# Side-chain changes in an antibody against ClpS

The target is the ATP-dependent Clp protease adapter protein ClpS from Actinomycetota: MTTPVEQEWTQADAVGAELGAEDKPWQTLVWNDPVNLMGYVTYVFQKLFGYSKDQATKLMLDVHHKGRAIVSSGSKDKVEGDVAKLHAAGLWATMQRSS

The starting antibody Fv, with heavy (HC) and light (LC) chains each numbered sequentially, is: VH: EVQLVESGGGLVQPGGSLRLSCAASGFTIRNYFMNWVRQAPGKGLEWVGEIIGTKPGGTTHYAESVKGRFTISRDDSKNSLYLQMNSLKTEDTAVYYCAREALDFEDDINDEYGFDPWGQGTTVTVSS VL: DIVMTQTPLSLSVTPGQPASISCKSSQSLGKDDSNTLFNWVLQKPGQSPQRLIYEVSKRSSGVPDRFSGSGSGTDFTLKISRVEAEDVGVYYCMQDLSLATFGQGTKLEIK

Backbone model:
């Protein structure tokens, strides 16, 4: 079963996704995938979400060591877009409703 | 030592096709994001598209102006990048450059960004 | 698309004098200038473009320290403390978030 990988990148939200957004109903998760290099994952987080290198590295290390990380949050439509961008970059991503 | 060399430019009629090549030496293109950038005569630089990812075949993204007409591919065994241009228009007339994003995915220590190096460029002229 | 707007588009400078080029993005490029995928590119007459400054302020290898970059958010500046003849060319700013875009270019000439 293949996912749709032909979704085009759009200009990243230049403000970027906020870490730890508390009142937003949806979250984007990235899961550990040993096929992708750590440097690649870090750079994708910088490019897609505008994270600093330090912030992107911390998220990548969470993916690597903890198996997953929350990389963005927001409306269902925003998070669906974020998941699609991550899939287009070849990363394993899902979304969930924050509790 | 690190070098990119484009080739395959030429004169072509509107509606025609052309395939550009970019040969890389001194580095492994699979470990980097690779880009095409063009420059129309007397104009500025315009990003055309990229190929990313470490999986075979990579993943591609394109500028809106070329989407559906241009295809970027990468042959890792030949360390080469390609741009297939179809349905060419006169506004596609430009010098075409390939460029590497400097970040090496396999190098934990070196931490460079931006487009480096650039190739010398190859000229595409779309004219009746 | 993130639009990059340079000012001035043309600059004529006496050798030894300073020069300054401004670049504004249509959207914020990041929260911290040390982590912003923002670059300056130089194209000398008859040559391919070359990386000048990356990550806002980091000089490429071989770029003299009279070149400096600064800025954050939407506002970025390239400064040349003492312009020399070999500095002639067109300077482009660019951002490299998901879909790269370039400014219009600033042509630097010696008068």
């Amino acid at each position: 079963m293949t996912t749709p990988v032909e979704q085009e990148w759009t200009q990243a939200d230049a403000v970027g996704a906020e870490l730890g957004a508390e009142d937003k109903p949806w979250q984007t998760l990235v899961w550990n995938d040993p096929v992708n290099l750590m440097g690649y994952v870090t750079y994708v987080f910088q490019k897609l979400f505008g994270y600093s290198k330090d912030q992107a590295t911390k998220l990548m290390l969470d993916v690597h060591h903890k198996g997953r990380a929350i990389v963005s949050s927001g409306s269902k439509d925003k998070v669906e877009g974020d998941v699609a961008k991550l899939h287009a970059a070849g990363l394993w991503a899902t979304m969930q409703r924050s509790s | 030592e690190v070098q990119l060399v484009e080739s395959g430019g030429g004169l072509v009629q509107p509606g025609g096709s052309l395939r550009l090549s970019c040969a890389a030496s001194g580095f492994t293109i699979r470990n980097y994001f690779m880009n095409w950038v063009r420059q129309a005569p007397g104009k500025g630089l315009e990003w055309v598209g990229e190929i990313i990812g470490t999986k075979p075949g990579g993943t591609t993204h394109y500028a809106e102006s070329v989407k559906g007409r241009f295809t970027i591919s990468r042959d890792d065994s030949k360390n080469s990048l390609y741009l297939q241009m179809n349905s060419l228009k006169t506004e596609d007339t430009a010098v075409y450059y390939c460029a590497r994003e400097a970040l090496d995915f396999e190098d934990d220590i070196n931490d460079e960004y931006g487009f480096d190096p650039w190739g010398q460029g190859t000229t595409v002229t779309v004219s009746s | 698309d993130i639009v990059m707007t340079q000012t001035p588009l043309s600059l004529s400078v006496t050798p030894g004098q300073p020069a300054s080029i401004s670049c504004k993005s249509s959207q914020s490029l990041g929260k911290d200038d040390s982590n912003t995928l923002f670059n300056w590119v130089l194209q000398k007459p008859g040559q391919s473009p070359q990386r000048l400054i990356y990550e806002v302020s980091k000089r490429s290898s071989g770029v003299p320290d009279r070149f400096s970059g600064s800025g954050s958010g939407t506002d970025f500046t390239l400064k040349i403390s003492r312009v020399e003849a070999e500095d002639v060319g067109v300077y482009y700013c660019m951002q490299d978030l998901s879909l790269a875009t370039f400014g219009q270019g600033t042509k630097l000439e010696i008068k």

Every structure here is a computed model of antibody and target together, and every outcome is a prediction rather than a measurement.

## Step 1: HC Y113H

HC Y113, in CDR-H3, rests against target Y43 and Q46 and hydrogen-bonds to the latter. With histidine in its place, the variant is predicted to bind worse, so the starting design remains the parent, the best design so far and the basis for the next change.

The model cannot place this variant reliably, which leaves its contacts unknown. The shorter histidine may be unable to span both target residues.

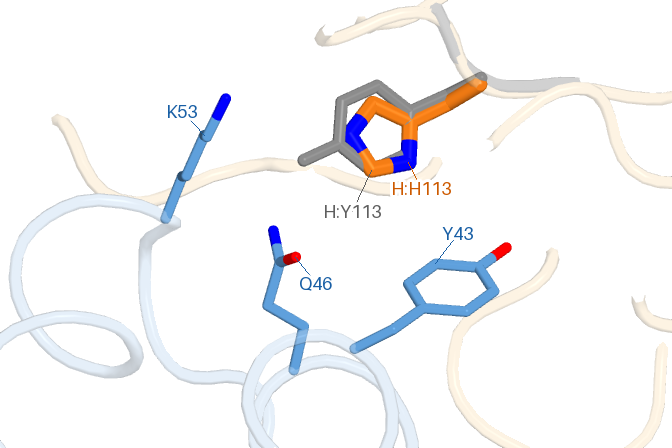
HC Y113H is overlaid on the parent's pose, with the old side chain gray, the new one orange, and target Y43, Q46 and K53 blue. The close-ups each come from a single predicted structure, whose polar contacts are dashed; the text goes by what most predictions agree on, which may be fewer bonds.

## Step 2: HC G57S, HC I109D and LC S98G

Neither HC G57 in CDR-H2 nor HC I109 in CDR-H3 has a lasting target contact, while LC S98 in CDR-L3 forms a backbone-to-backbone hydrogen bond with target K47. Predicted binding is stronger after the three changes, and the variant becomes the parent.

Both HC positions stay disengaged. LC G98 keeps its bond and adds another from its backbone to target K47. Glycine's flexibility may help the loop fit around the lysine, although no change is tested alone.

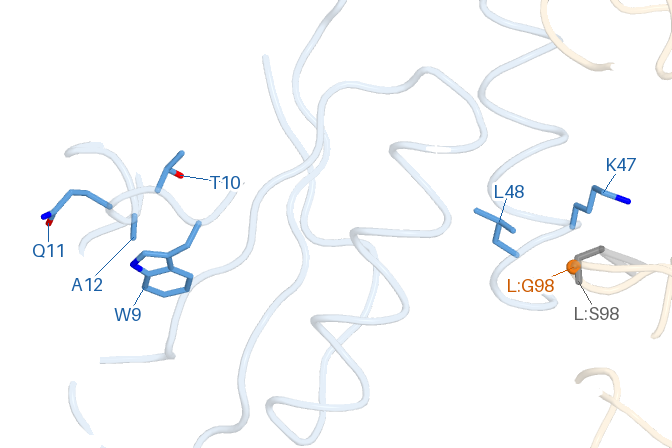
LC S98G is shown with target W9, K47 and L48.

## Step 3: HC L103Y

HC L103 in CDR-H3 lies against target Y43. A tyrosine here outperforms the leucine in silico and is carried forward.

HC Y103 retains that contact and also reaches target K53. The longer, aromatic side chain probably helps by offering a flat surface to both the target's ring and the hydrocarbon stem of its lysine.

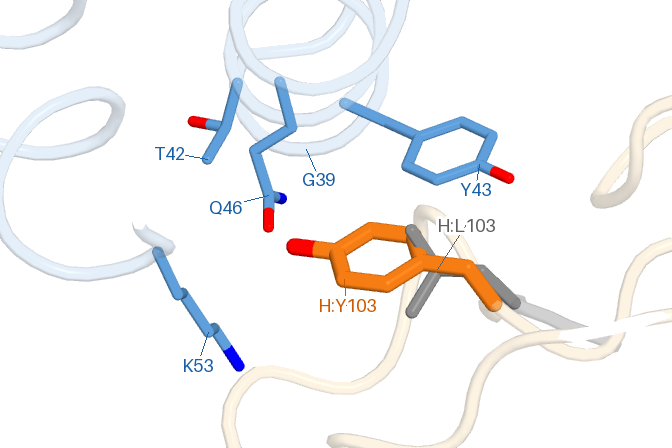
HC L103Y is shown with target Y43, Q46 and K53.

## Step 4: LC K31F and LC D32Q

In CDR-L1, LC K31 packs against target Y51 and shares a backbone hydrogen bond with target G50, while LC D32 only grazes target Q55. With phenylalanine and glutamine, predicted binding is about the same, and the parent stays.

LC F31 keeps both contacts and adds target G16 and Q55, and LC Q32 hydrogen-bonds to that glutamine. The contacts do not explain why these additions bring no gain.

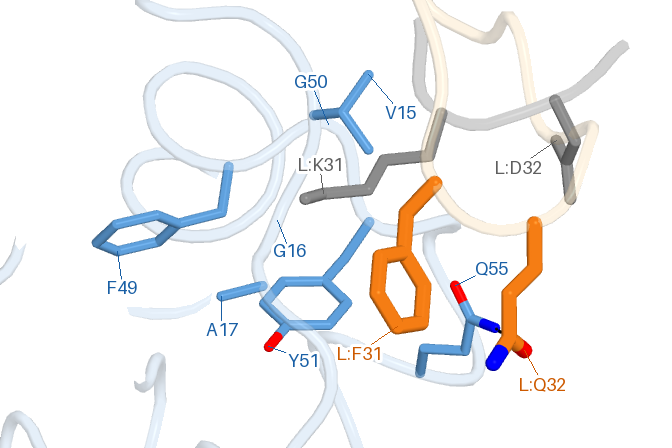
LC K31F and D32Q appear beside target G16, G50, Y51 and Q55.

## Step 5: HC Y113H, LC L97K and LC G98Q

HC Y113 engages target Y43 and Q46, LC L97 brushes target Q46, K47, F49 and G50, and the LC G98 backbone holds target K47. The triple variant is predicted to bind more weakly and is set aside.

HC H113 retains only target Y43, LC K97 remains peripheral, and LC Q98 trades its hydrogen bonds for a faint contact with target K85. The pose shifts, breaking the salt bridge from HC E50 to target K47 and separating LC K31 from target G50 and Y51. A looser hold on target Q46 and K47 is a plausible cause.

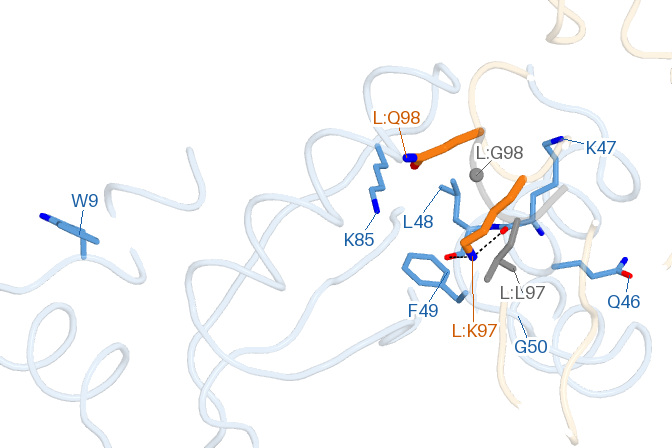
LC L97K and G98Q appear beside target K47, F49, G50 and K85.

## Step 6: HC E101D, HC D109Y and HC Y113F

Within CDR-H3, HC E101 hydrogen-bonds to target Y43 and forms a salt bridge with target K47. HC D109 has no steady target partner, and HC Y113 contacts target Y43 and Q46. Together the changes underperform in silico, and the parent is kept.

HC D101 bonds to and packs against target Y43 but loses the salt bridge, while HC Y109 just reaches target K53. HC F113, lacking a hydroxyl, lets go of target Q46, and HC T59 leaves target A88. The missing hydroxyl may matter, but its effect cannot be separated from the rest.

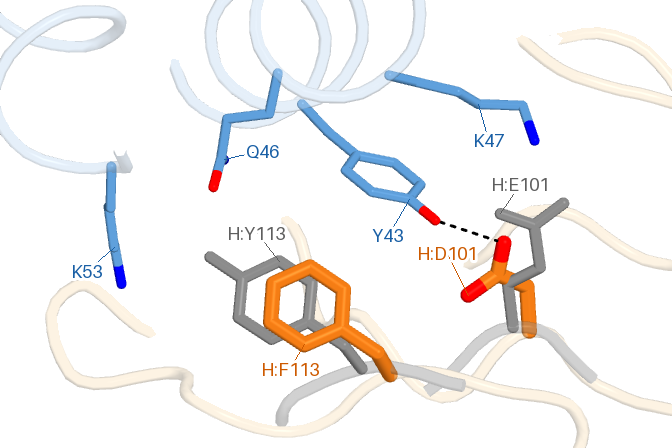
HC Y113F and E101D are shown with target Y43, Q46 and K47.

## Step 7: HC F33Q, LC K31F and LC G98W

HC F33 in CDR-H1 nestles against target Y40, Y43 and K47. LC K31 contacts target G50 and Y51, and LC G98 bonds to target K47. By the model, the variant is far less likely to bind, and it is dropped.

No dependable pose emerges. Since LC K31F is tolerated in step 4, suspicion falls on removing the ring at HC 33, forcing a bulky tryptophan into LC 98, or both.

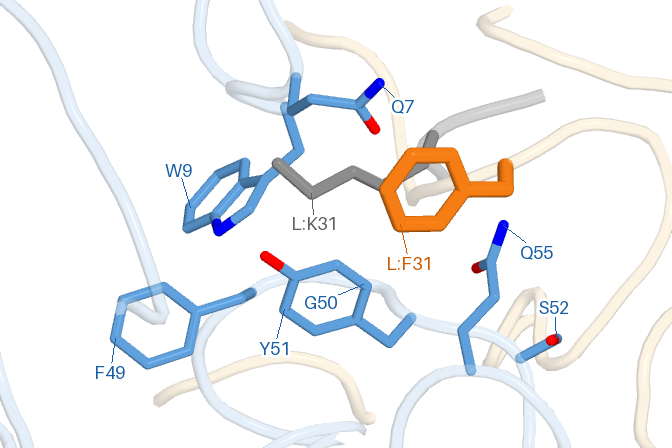
LC K31F is overlaid on the parent's pose near target G50, Y51 and Q55.

## Step 8: HC Y113R, LC L37I and LC L97F

HC Y113 sits against target Y43 and Q46, LC L37 in CDR-L1 leans on target K47, and LC L97 skims the nearby surface. Predicted binding is much weaker with these changes, so the parent stands.

HC R113 still packs against target Y43 and hydrogen-bonds to target Q46, but no longer packs against the latter. LC I37 loses its contact, and LC F97 settles on target G50. The lost packing may be costly, as may a new positive charge near the target's lysines. Keeping the hydrogen bond is not enough in this combination.

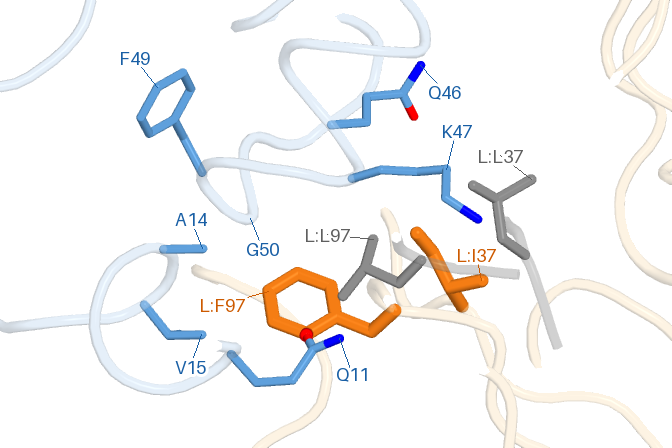
LC L97F and L37I are drawn with target Q46, K47, F49 and G50.

## Step 9: HC E101D and LC D96N

Both original residues form salt bridges with target K47. HC E101 also hydrogen-bonds to target Y43, and LC D96, in CDR-L3, has a backbone hydrogen bond to the lysine. The double variant is predicted to bind more tightly and becomes the parent.

Both salt bridges disappear. HC D101 bonds to and packs against target Y43, while LC N96 keeps the backbone bond and adds hydrogen bonds to target Y43 and K47. Burying charge is costly, and with HC E50 already paired to the lysine, a neutral amide may fit better than another acid. HC E101D also occurs in step 6, with different companions and the opposite outcome, so its own contribution is unclear.

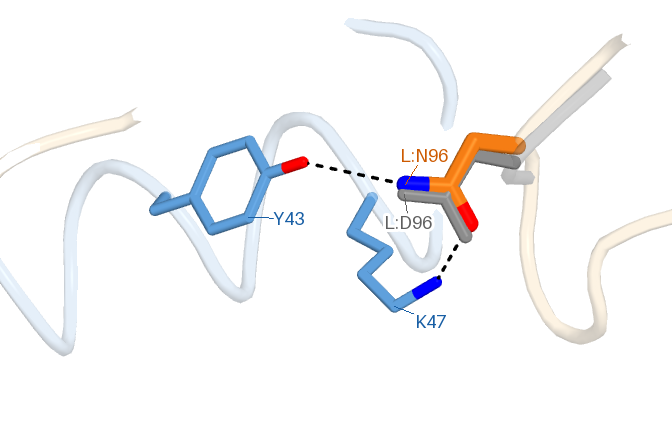
LC D96N is shown with target Y43 and K47.

## Step 10: LC S34R

LC S34 in CDR-L1 lies against target S52. The arginine variant is predicted to bind about as well as the parent and is not adopted.

LC R34 finds no steady contact, and HC T59 leaves target A88. LC N35 takes over the contact with target S52, which may compensate.

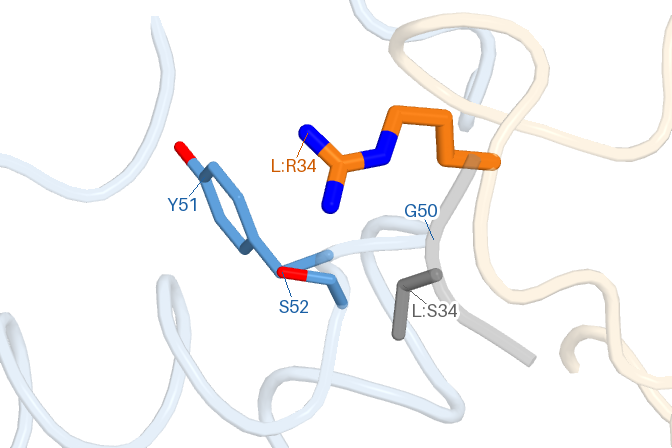
LC S34R appears beside target G50, Y51 and S52.

## Step 11: LC G30N and LC L97W

LC G30 in CDR-L1 grazes target G50, and LC L97 lightly touches the target stretch from Q46 to G50. The pair of changes underperforms in silico and is discarded.

LC N30 has no lasting contact, and LC W97 packs only against target G50. HC Y103 and LC N35 gain hydrogen bonds to target Q46, so the contacts offer no clear explanation. The tryptophan's bulk or the loss of glycine's flexibility could strain the loops.

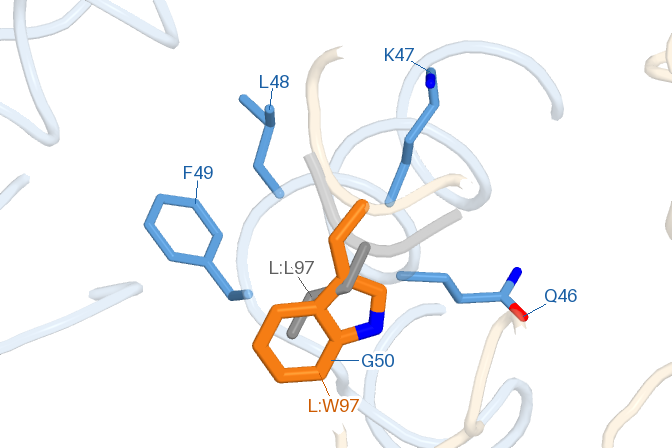
LC L97W is drawn with target Q46 through G50.

## Step 12: HC D101Y, LC K31W and LC N96S

HC D101 and LC N96 both hydrogen-bond to target Y43, and LC N96 also holds target K47. LC K31 contacts target G50 and Y51. The variant is predicted to bind far worse, leaving the parent in place.

Its modeled position is too uncertain to assign contacts. A large ring at HC 101 and a shortened side chain at LC 96 probably disrupt the polar network around target Y43 and K47, though the tryptophan may contribute.

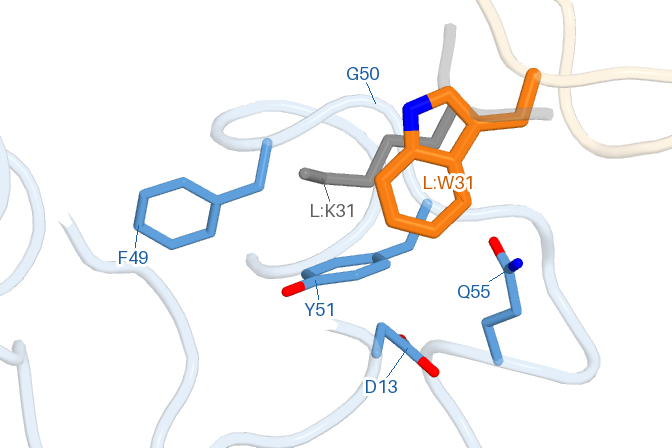
LC K31W is overlaid on the parent's pose near target F49, G50 and Y51.

## Step 13: HC G53T, HC T54Q and LC S34D

In CDR-H2, HC G53 brushes target Y40 and HC T54 rests on target L37, while LC S34 contacts target S52. The variant performs about equally in silico, and the parent is retained.

HC Q54 keeps target L37, adds target Y40 and hydrogen-bonds to the backbone of target V35. HC T53 disengages, and LC D34 largely yields target S52 to LC N35. Gains and losses may cancel, or these contacts may count for little.

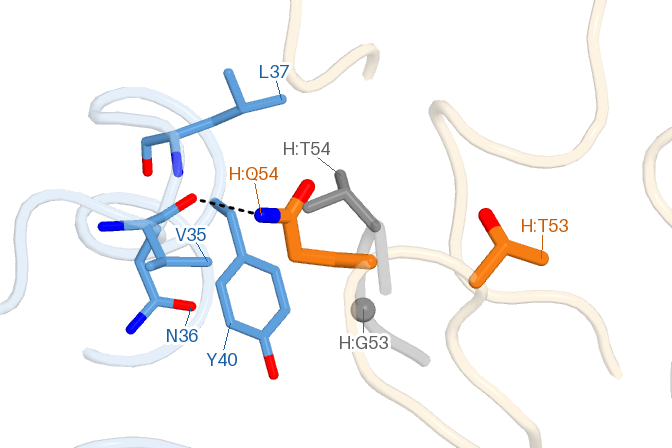
HC T54Q and G53T are shown with target V35, L37 and Y40.

## Step 14: LC D32H

In the current parent, LC D32 hydrogen-bonds to target Q55. Histidine leaves predicted binding essentially unchanged and is not carried forward.

LC H32 has no steady target contact. The lost bond is probably worth little, as is common where water can replace a polar partner.

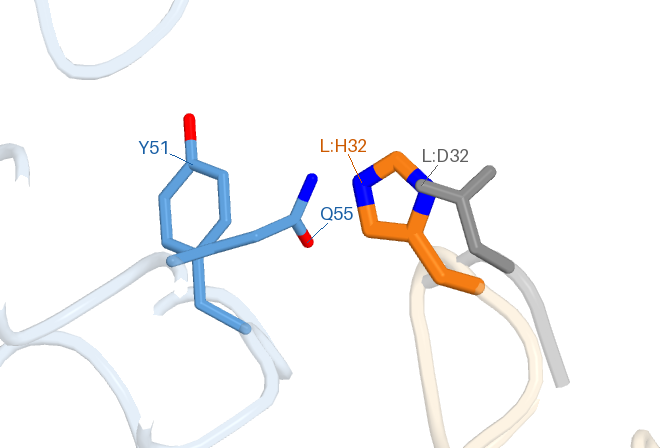
LC D32H appears beside target Y51 and Q55.

## Step 15: HC F105M and LC T36I

HC F105 in CDR-H3 covers target G39, Y40 and Y43, while LC T36 in CDR-L1 only skims target Q46 and Y51. The variant is predicted to bind better and becomes the parent.

HC M105 keeps target G39 and Y40, and LC I36 makes no lasting contact. The pose shifts: HC Y103 gains a hydrogen bond to target Q46 and packing against target K53, while HC T59 and LC S34 leave target A88 and S52, respectively. Flexible methionine may let CDR-H3 settle better along the target helix, but either change could be responsible.

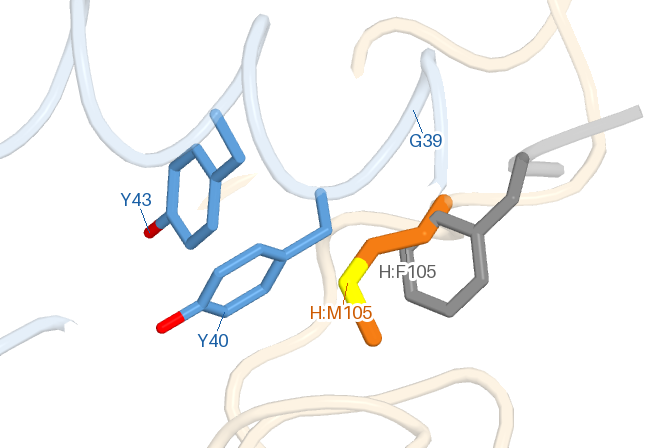
HC F105M is drawn with target G39, Y40 and Y43.

## Step 16: HC F33L, HC I52Y and HC D101W

HC F33 packs against target Y40, Y43 and K47, and HC I52 in CDR-H2 against target W9, Y40 and A89. HC D101 hydrogen-bonds to target Y43. The model rates the variant much less likely to bind, and the parent stays.

No trustworthy arrangement of the complex is found. Removing one ring and adding two larger ones at closely fitted positions probably spoils the match in shape.

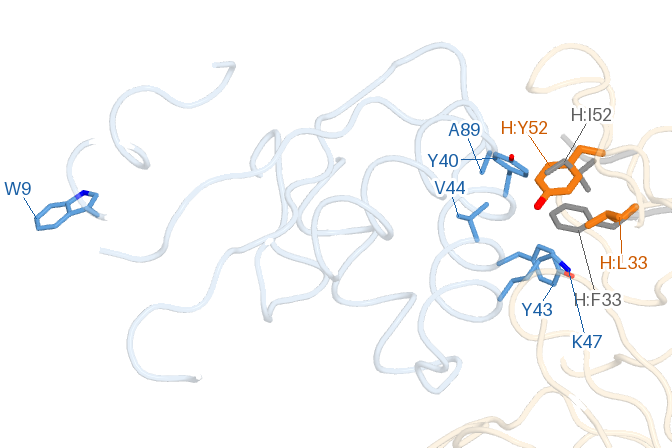
HC I52Y and F33L are overlaid on the parent's pose near target W9, Y40, Y43, K47 and A89.

## The resulting design

The best design in the series comes from step 15 and is predicted to bind far better than the start. It carries HC G57S, E101D, L103Y, F105M and I109D with LC T36I, D96N and S98G, and its interface is modeled with confidence.

Its sequence is: VH: EVQLVESGGGLVQPGGSLRLSCAASGFTIRNYFMNWVRQAPGKGLEWVGEIIGTKPSGTTHYAESVKGRFTISRDDSKNSLYLQMNSLKTEDTAVYYCARDAYDMEDDDNDEYGFDPWGQGTTVTVSS VL: DIVMTQTPLSLSVTPGQPASISCKSSQSLGKDDSNILFNWVLQKPGQSPQRLIYEVSKRSSGVPDRFSGSGSGTDFTLKISRVEAEDVGVYYCMQNLGLATFGQGTKLEIK

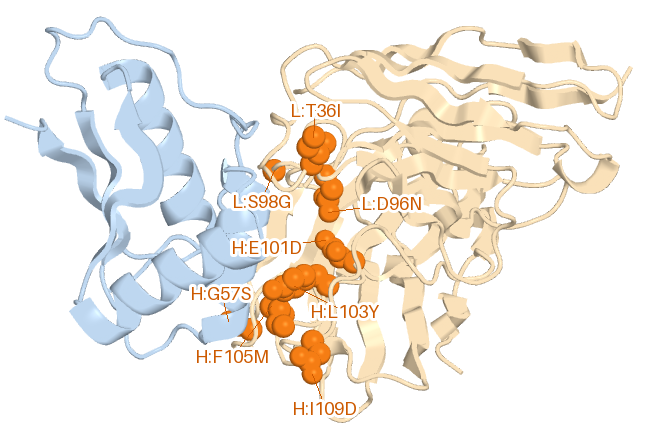
The whole complex shows ClpS in pale blue and the antibody in pale orange, with side chains that differ from the start as orange spheres.

## What ClpS wants from a binder

The predictions favor a binder that surrounds the helical target residues Y40, Y43, Q46 and K47. In the best design, HC F33, Y103 and Y113 supply aromatic packing, and both tyrosines hydrogen-bond to target Q46. Single changes support tyrosine over leucine at HC 103 and over histidine at HC 113. Nonaromatic, hydrophobic side chains at HC 52, HC 105 and LC 37 complete the packing.

Around target K47, the models favor a salt bridge from HC E50 plus neutral hydrogen bonds from LC N96 and the LC G98 backbone, with a short acid at HC 101 facing target Y43. Farther out, HC D111 pairs with target K53, and HC H61 and LC L99 contact target W9.

The predictions argue against replacing HC F33 or Y113 and against large rings at HC 101, LC 97 or LC 98, although most of that evidence comes from combined changes. Extra contacts from LC 31, LC 32 or HC 54 bring no predicted gain in the combinations tried, which suggests that the fit around the central helix matters more than added contact at the edges.